A nanobody against a gammaproteobacterial site-specific integrase

Target, possibly a single domain of the integrase: MSKSPFIESIRNVLRTKRYSLKTEKAYLYWVRKFIYFHQKRHPAQLREAAIEQFLTHLAVEAKVSPLTQNQALCALIFMYRHVLNVELEHMQFQFAKTPK

Starting nanobody: QVQLVEYGGGSVQAGGYLRLSCVASGSIDDDYLMGWYRQAPGKERELVASILYKNFKIYADSVKGRFTISRDNAKNTVYLQMNSLKPEDTAVYYCAALDMRNLNSLYWGQGTQVTVSS

The two are predicted to dock like this:
């Protein structure tokens, strides 16, 4: 069981909004990956540029599928909008490509 | 279950404009990540633009400043305004929808052809 109050707050918001358990697991996975990518900095200290860097890393270095990158995007935007109450502005990042 | 149908494709000369529409058969709301993709012959399908919530928009570098994505949830419709069209924009354009609440539910339209001649 996680000991992070912040992770538990995300889980609680997802549960309150009746997101599926499968989607909850995916969202928490991406939030943890994002935090680790930024050297365990709290997401409240990060903004659009940090999200752009992580999503670009997924596309360019991890070479994830477009669906996978979109799932990560959705999880991060959910966290900022609904958990941190931050309105994000337009972002730019490298898009994942369909594997051959 | 959401079904998507694209409209507005056609042939235009370079420098022209087109407006694509994507009509959803089910209700779509702000919690759908809506996107436009395109695929030219022999190339991989690529994201052109996407919109989440009311006004969170993402564009491919190749279309920035020329294309605008928008949504009208009351009409279950997403638009792509394409200005200053170039021959390189020639492709089949696809609408896609991803439900944020169920990340395994990705829906695609059947596509509409856009042809830009020089």
């Amino acid at each position: 069981m996680s000991k992070s109050p912040f992770i538990e707050s995300i889980r609680n918001v997802l549960r309150t909004k009746r997101y599926s358990l499968k989607t909850e697991k995916a969202y928490l996975y991406w939030v943890r990956k994002f935090i680790y990518f930024h050297q365990k900095r709290h997401p409240a200290q990060l903004r659009e540029a940090a999200i752009e860097q992580f999503l670009t890393h997924l596309a360019v270095e991890a070479k994830v599928s477009p669906l996978t990158q979109n799932q990560a995007l959705c999880a991060l935007i959910f966290m900022y909008r609904h958990v941190l109450n931050v309105e994000l502005e337009h972002m730019q990042f490298q898009f994942a490509k369909t594997p051959k | 279950q959401v079904q998507l149908v694209e409209y507005g494709g056609g042939s235009v000369q370079a420098g022209g404009y087109l407006r694509l529409s994507c009509v959803a058969s089910g209700s779509i709301d702000d919690d759908y990540l809506m996107g436009w993709y395109r695929q030219a012959p022999g190339k991989e399908r690529e994201l052109v633009a996407s919109i989440l919530y009311k006004n969170f928009k993402i564009y491919a570098d190749s279309v920035k400043g020329r294309f605008t994505i928008s949504r009208d949830n009351a009409k279950n419709t997403v638009y792509l305004q394409m200005n200053s069209l170039k021959p390189e924009d020639t492709a089949v354009y696809y609408c896609a929808a991803l439900d944020m609440r169920n990340l395994n539910s990705l829906y695609w339209g059947q596509g509409t052809q856009v042809t830009v001649s020089s």

The site combines helical target residues, including T23, Y27, L67, N70, L73, C74, I77 and R81, with loop residues such as Y19, M91, F93 and F95. The binder's CDR3 lies toward Y19, T23 and L67, and its CDR2 toward I77 and F93. Numbering runs sequentially along each chain, without an antibody scheme.

Every structure and binding outcome here is computed, and none is measured. Each mutant carries one mutation in the binder and is compared with the incumbent, the best design so far.

1. What happens to binding when the binder carries Y53→Q in CDR2? It is predicted to deteriorate, so Y53 stays. The tyrosine rests against target I77 and R81, whereas glutamine hydrogen-bonds to R81 and leaves I77. Binder L33 also loses its contacts with target N70 and C74. The new bond apparently cannot replace a broad aromatic surface.

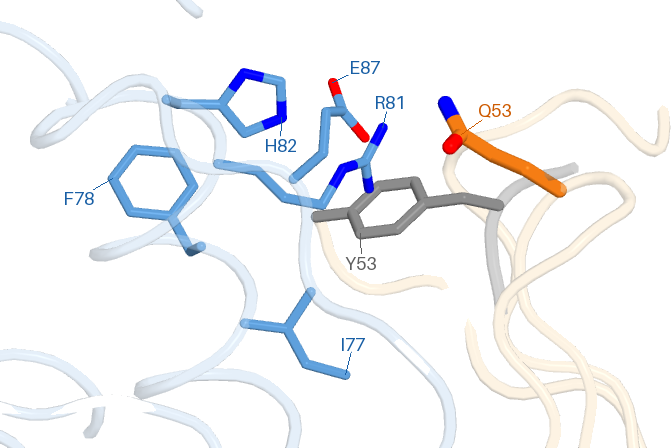
Y53→Q near target I77, R81 and H82, with the old side chain gray, the new one orange and target residues blue. Only one of the repeated predictions is pictured each time, with dashes for its possible hydrogen bonds; only those that persist from model to model count as bonds in the text.

2. Is the L98→Y mutant, altered in CDR3, going to bind the target worse? No, about equally by prediction, and leucine stays. Leucine touches target L67 and N70, while tyrosine touches L67 and C74. Binder Y37 loses its hydrogen bond to target N70. The position seems to have room for a ring without profiting from it.

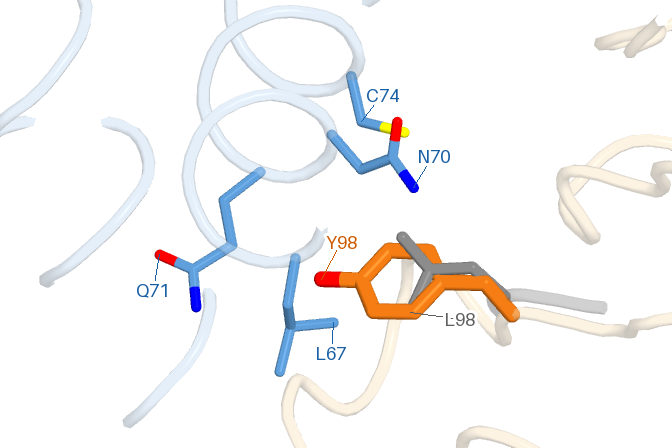
L98→Y beside target L67, N70, Q71 and C74.

3. How would binding shift if the binder took on R101→I in CDR3? It is predicted to strengthen, and this mutant becomes the incumbent. Like arginine, isoleucine lies against target Y19 and hydrogen-bonds through its backbone to T23, but it adds backbone bonds to S20. Binder D31 also reaches target Y19. The added bonds use the main chain, so the gain may reflect how the loop settles more than isoleucine's own chemistry.

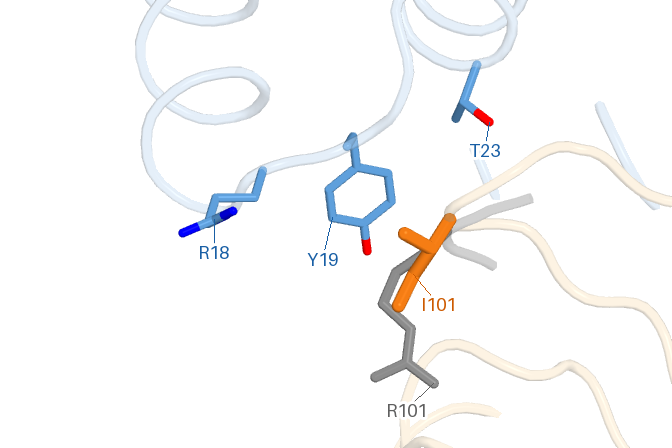
R101→I beside target R18, Y19 and T23.

4. What happens to binding with I58→F in CDR2? The prediction is that it improves, and the mutation is carried forward. Isoleucine contacts target L73, F93 and F95; phenylalanine keeps these and adds M91. Nearby, binder Y53 gains a hydrogen bond to target H82. The larger ring plausibly fills this hydrophobic patch more completely, and the target's phenylalanines offer it aromatic partners.

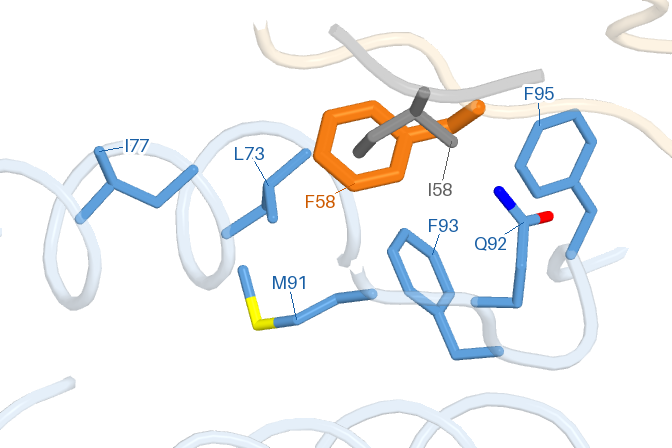
I58→F among target L73, M91, F93 and F95.

5. Is the N102→Q mutant, changed in CDR3, going to bind worse? No, it is expected to bind about equally, and N102 stays. Both residues hydrogen-bond to target S20 through the backbone, a contact that a slightly longer amide side chain would have little reason to disturb.

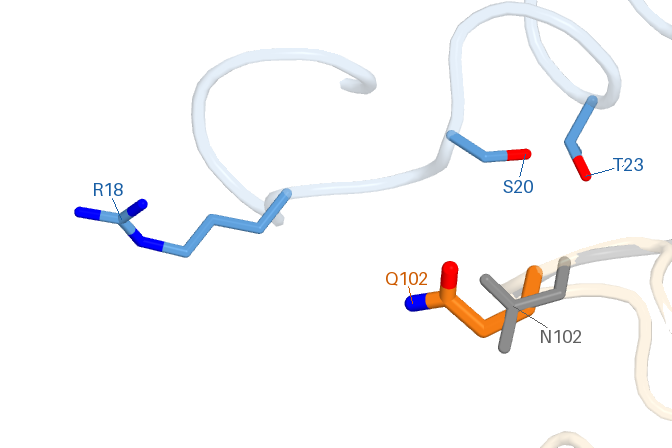
N102→Q near target R18, S20 and T23.

6. How would binding shift with I101→R, which restores the original residue? It is predicted to strengthen, and the incumbent now carries R101 with F58. Arginine keeps the contact with target Y19 and backbone bonds to S20 and T23, while binder M100 and L103 regain earlier contacts with target Y27. The contacts do not explain why both directions of this swap come out ahead. The arrival of F58 may matter, or the predictions may simply vary, so neither residue is clearly preferable in general.

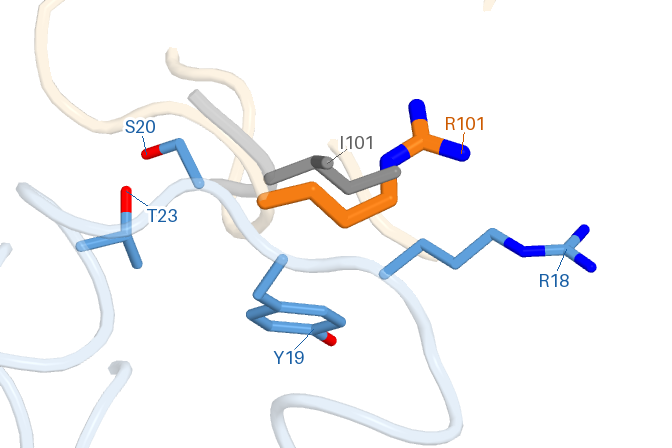
I101→R beside target Y19, S20 and T23.

7. What happens to binding when CDR1 carries L33→V? Predicted binding deteriorates sharply, and L33 stays. Leucine sits against target N70 and C74, but the mutant yields no reliable model of the complex, so its contacts are unknown. The shorter, β-branched valine may fail to reach the helix or may unsettle the binder's loop.

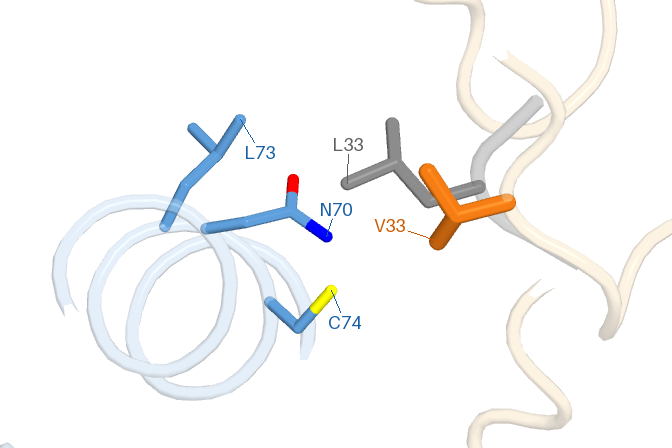
L33→V near target N70, L73 and C74.

8. Is the S50→K mutant, altered in CDR2, going to bind worse? Yes, far worse by prediction, so serine remains. Serine only grazes target F95, while lysine hydrogen-bonds to N70 and lies along L73, F93 and F95. Despite the added contacts, a long side chain probably crowds this spot, and it also brings a charge into largely nonpolar surroundings.

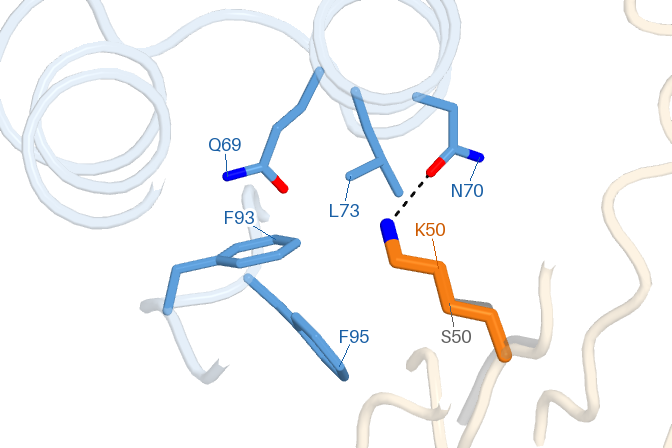
S50→K among target N70, L73, F93 and F95.

9. How would binding shift if the binder took on L98→R? It is expected to weaken greatly, and leucine stays. Nonpolar contact with target L67 gives way to a hydrogen bond with that residue's backbone, and binder F56 loses target M91. Since uncharged tyrosine is tolerated here, the charge is a likelier problem than the size.

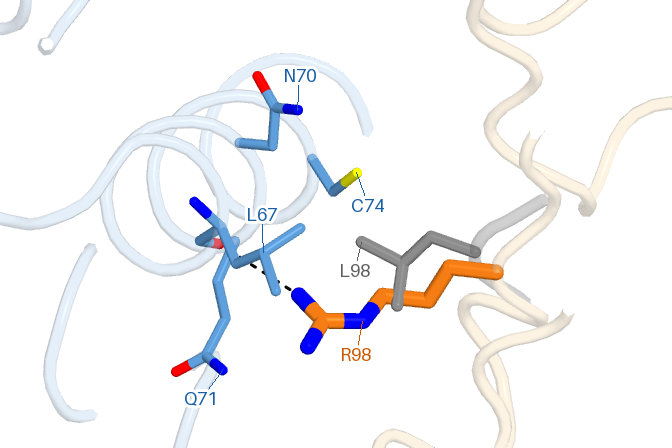
L98→R beside target L67, N70 and Q71.

10. What happens to binding with N55→M in CDR2? It probably stays level, and the incumbent is unchanged. Asparagine only skims target R81, L88 and H90, and methionine only skims R81. At this fringe of the interface, a hydrophobic side chain seems to find little to bury.

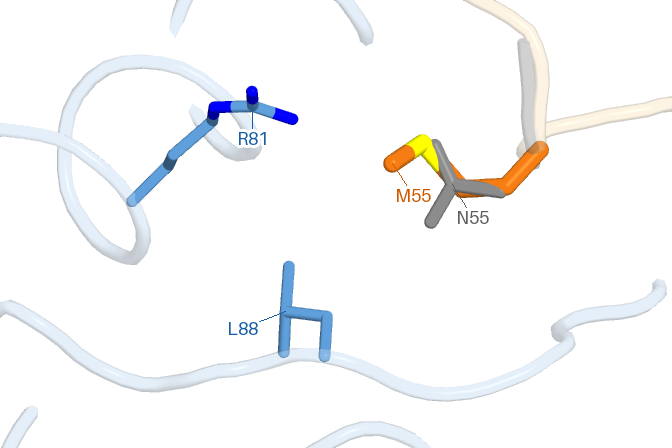
N55→M near target R81 and L88.

11. Is the Y59→R mutant, also in CDR2, going to bind worse? No, the prediction is about equal, and Y59 stays. Tyrosine makes marginal contact with target F93 and F95, as arginine does with Q92 and F95. The side chain is probably exposed enough to accept a charge.

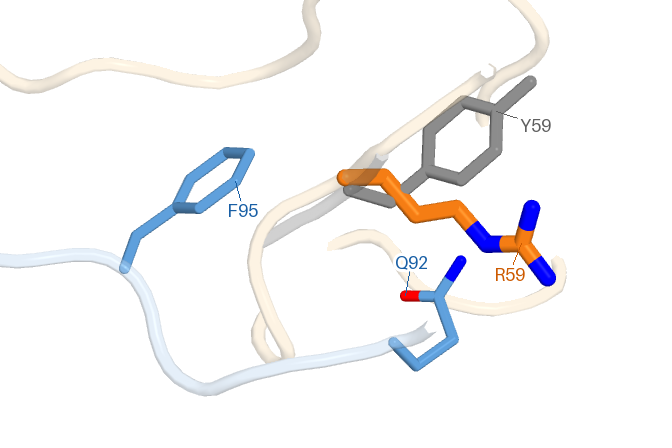
Y59→R near target Q92 and F95.

12. How would binding shift with F58→R? It would likely weaken a great deal, so F58 is kept. Arginine still touches target F93 and F95 and hydrogen-bonds to Q69 and N70, but it gives up L73 and M91. Binder L33 and L52 also lose target C74 and I77, respectively. The polar bonds apparently cannot repay the loss of hydrophobic filling.

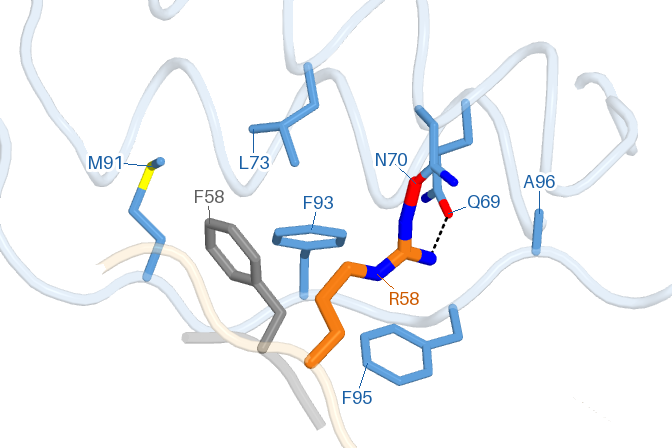
F58→R among target Q69, N70, L73, M91, F93 and F95.

13. What happens to binding when CDR3 carries M100→L? It is predicted to deteriorate sharply, and methionine stays. Both residues touch target C74, but the backbone hydrogen bond to Y27 disappears. That bond is also lost in the favorable R101→I mutant, so the contacts alone do not explain the drop. Flexible, unbranched methionine may fit where branched leucine cannot.

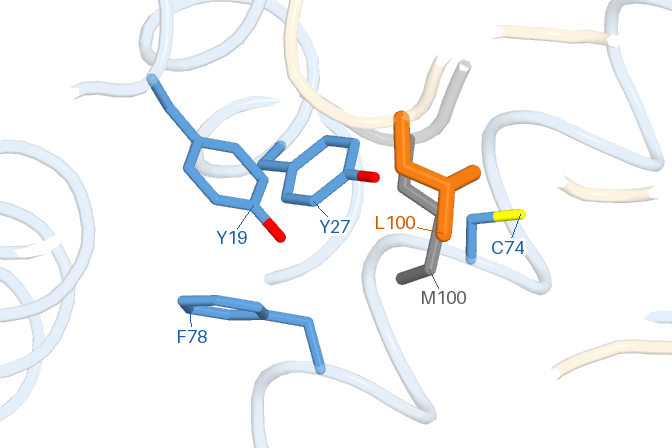
M100→L near target Y27, C74 and F78.

14. Is the L52→R mutant, changed in CDR2, going to bind worse? Yes, it is predicted to bind far worse, and L52 remains. Leucine rests on target I77; with arginine, no trustworthy bound arrangement emerges. A long, charged side chain is plausibly hard to accommodate against this nonpolar part of the helix.

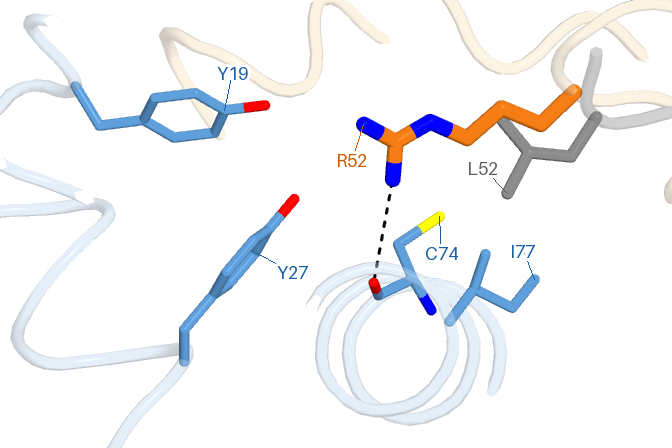
L52→R near target Y27, C74 and I77.

15. How would binding shift if the binder took on S50→Y? It is expected to weaken greatly, so serine stays. In place of serine's faint contact with target F95, tyrosine hydrogen-bonds to N70 and presses against N70 and L73, while binder F56 loses target M91. Neutral tyrosine and charged lysine both fare badly, which points to bulk as the shared problem.

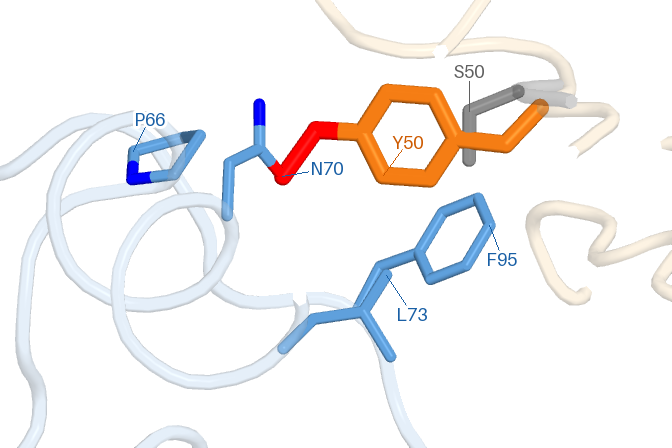
S50→Y among target P66, N70, L73 and F95.

16. What happens to binding with L98→W? It probably stays level, and leucine is retained. Tryptophan keeps target L67 and adds Q71, while binder M100 and L103 lose contacts with target Y27. Gains and losses may cancel. As with tyrosine, a large uncharged ring seems to fit without bringing an advantage.

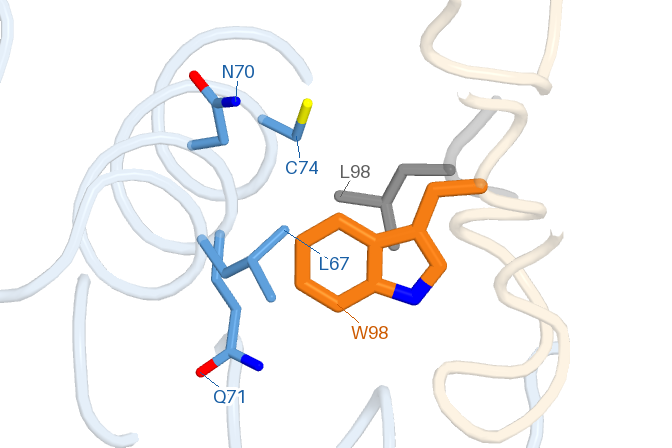
L98→W beside target L67, N70, Q71 and C74.

17. Is Y53→Q going to make binding worse now that F58 is present? Yes, worse by prediction, and Y53 stays. Here tyrosine lies against target I77 and R81 and hydrogen-bonds to H82, whereas glutamine only brushes R81. A new hydrogen bond from binder N104 to target K22 does not rescue the mutant. The same result in both backgrounds supports a role for the ring.

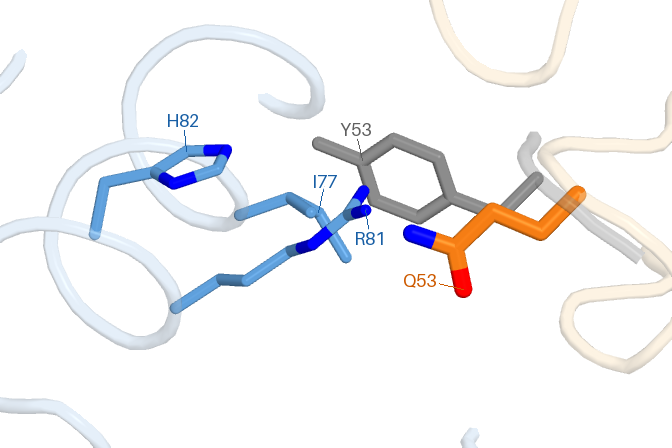
Y53→Q near target I77, R81 and H82.

The best design overall is the incumbent from mutant 6: QVQLVEYGGGSVQAGGYLRLSCVASGSIDDDYLMGWYRQAPGKERELVASILYKNFKFYADSVKGRFTISRDNAKNTVYLQMNSLKPEDTAVYYCAALDMRNLNSLYWGQGTQVTVSS

Its interface is modelled with confidence, and it is predicted to bind far better than the start. Because position 101 returns to arginine, I58→F is the only net mutation.

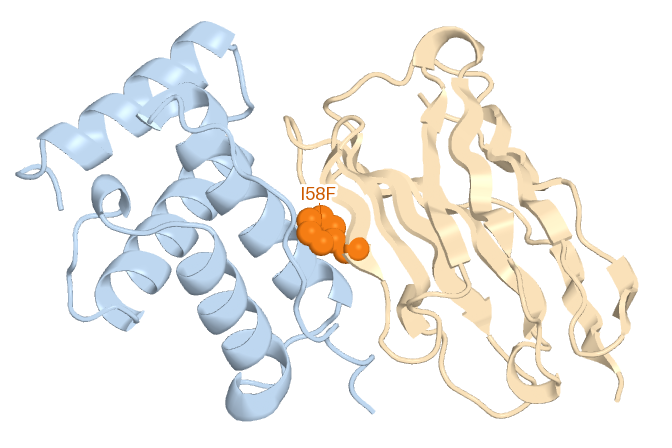
The final complex, with the target pale blue, the binder pale orange and the side chain that differs from the start as orange spheres.

What does this target want from a binder? The predictions favor well-fitted hydrophobic contact, with an aromatic ring at binder position 58 against target L73, M91, F93 and F95. They also favor Y53 against target I77, R81 and H82, L52 against I77, L33 against N70 and C74, and M100 against C74. Binder position 98 accepts leucine or an uncharged ring beside target L67. Positions 101 and 102 hold target S20 and T23 through their backbones and allow some side-chain variation, and the peripheral positions 55 and 59 tolerate the mutations tried.

The predictions disfavor bulk at binder position 50, arginine at 52, 58 or 98, and even the conservative L33→V and M100→L. They give no encouragement to trading nonpolar contact for a new hydrogen bond, or to forcing a larger side chain in to reach target N70.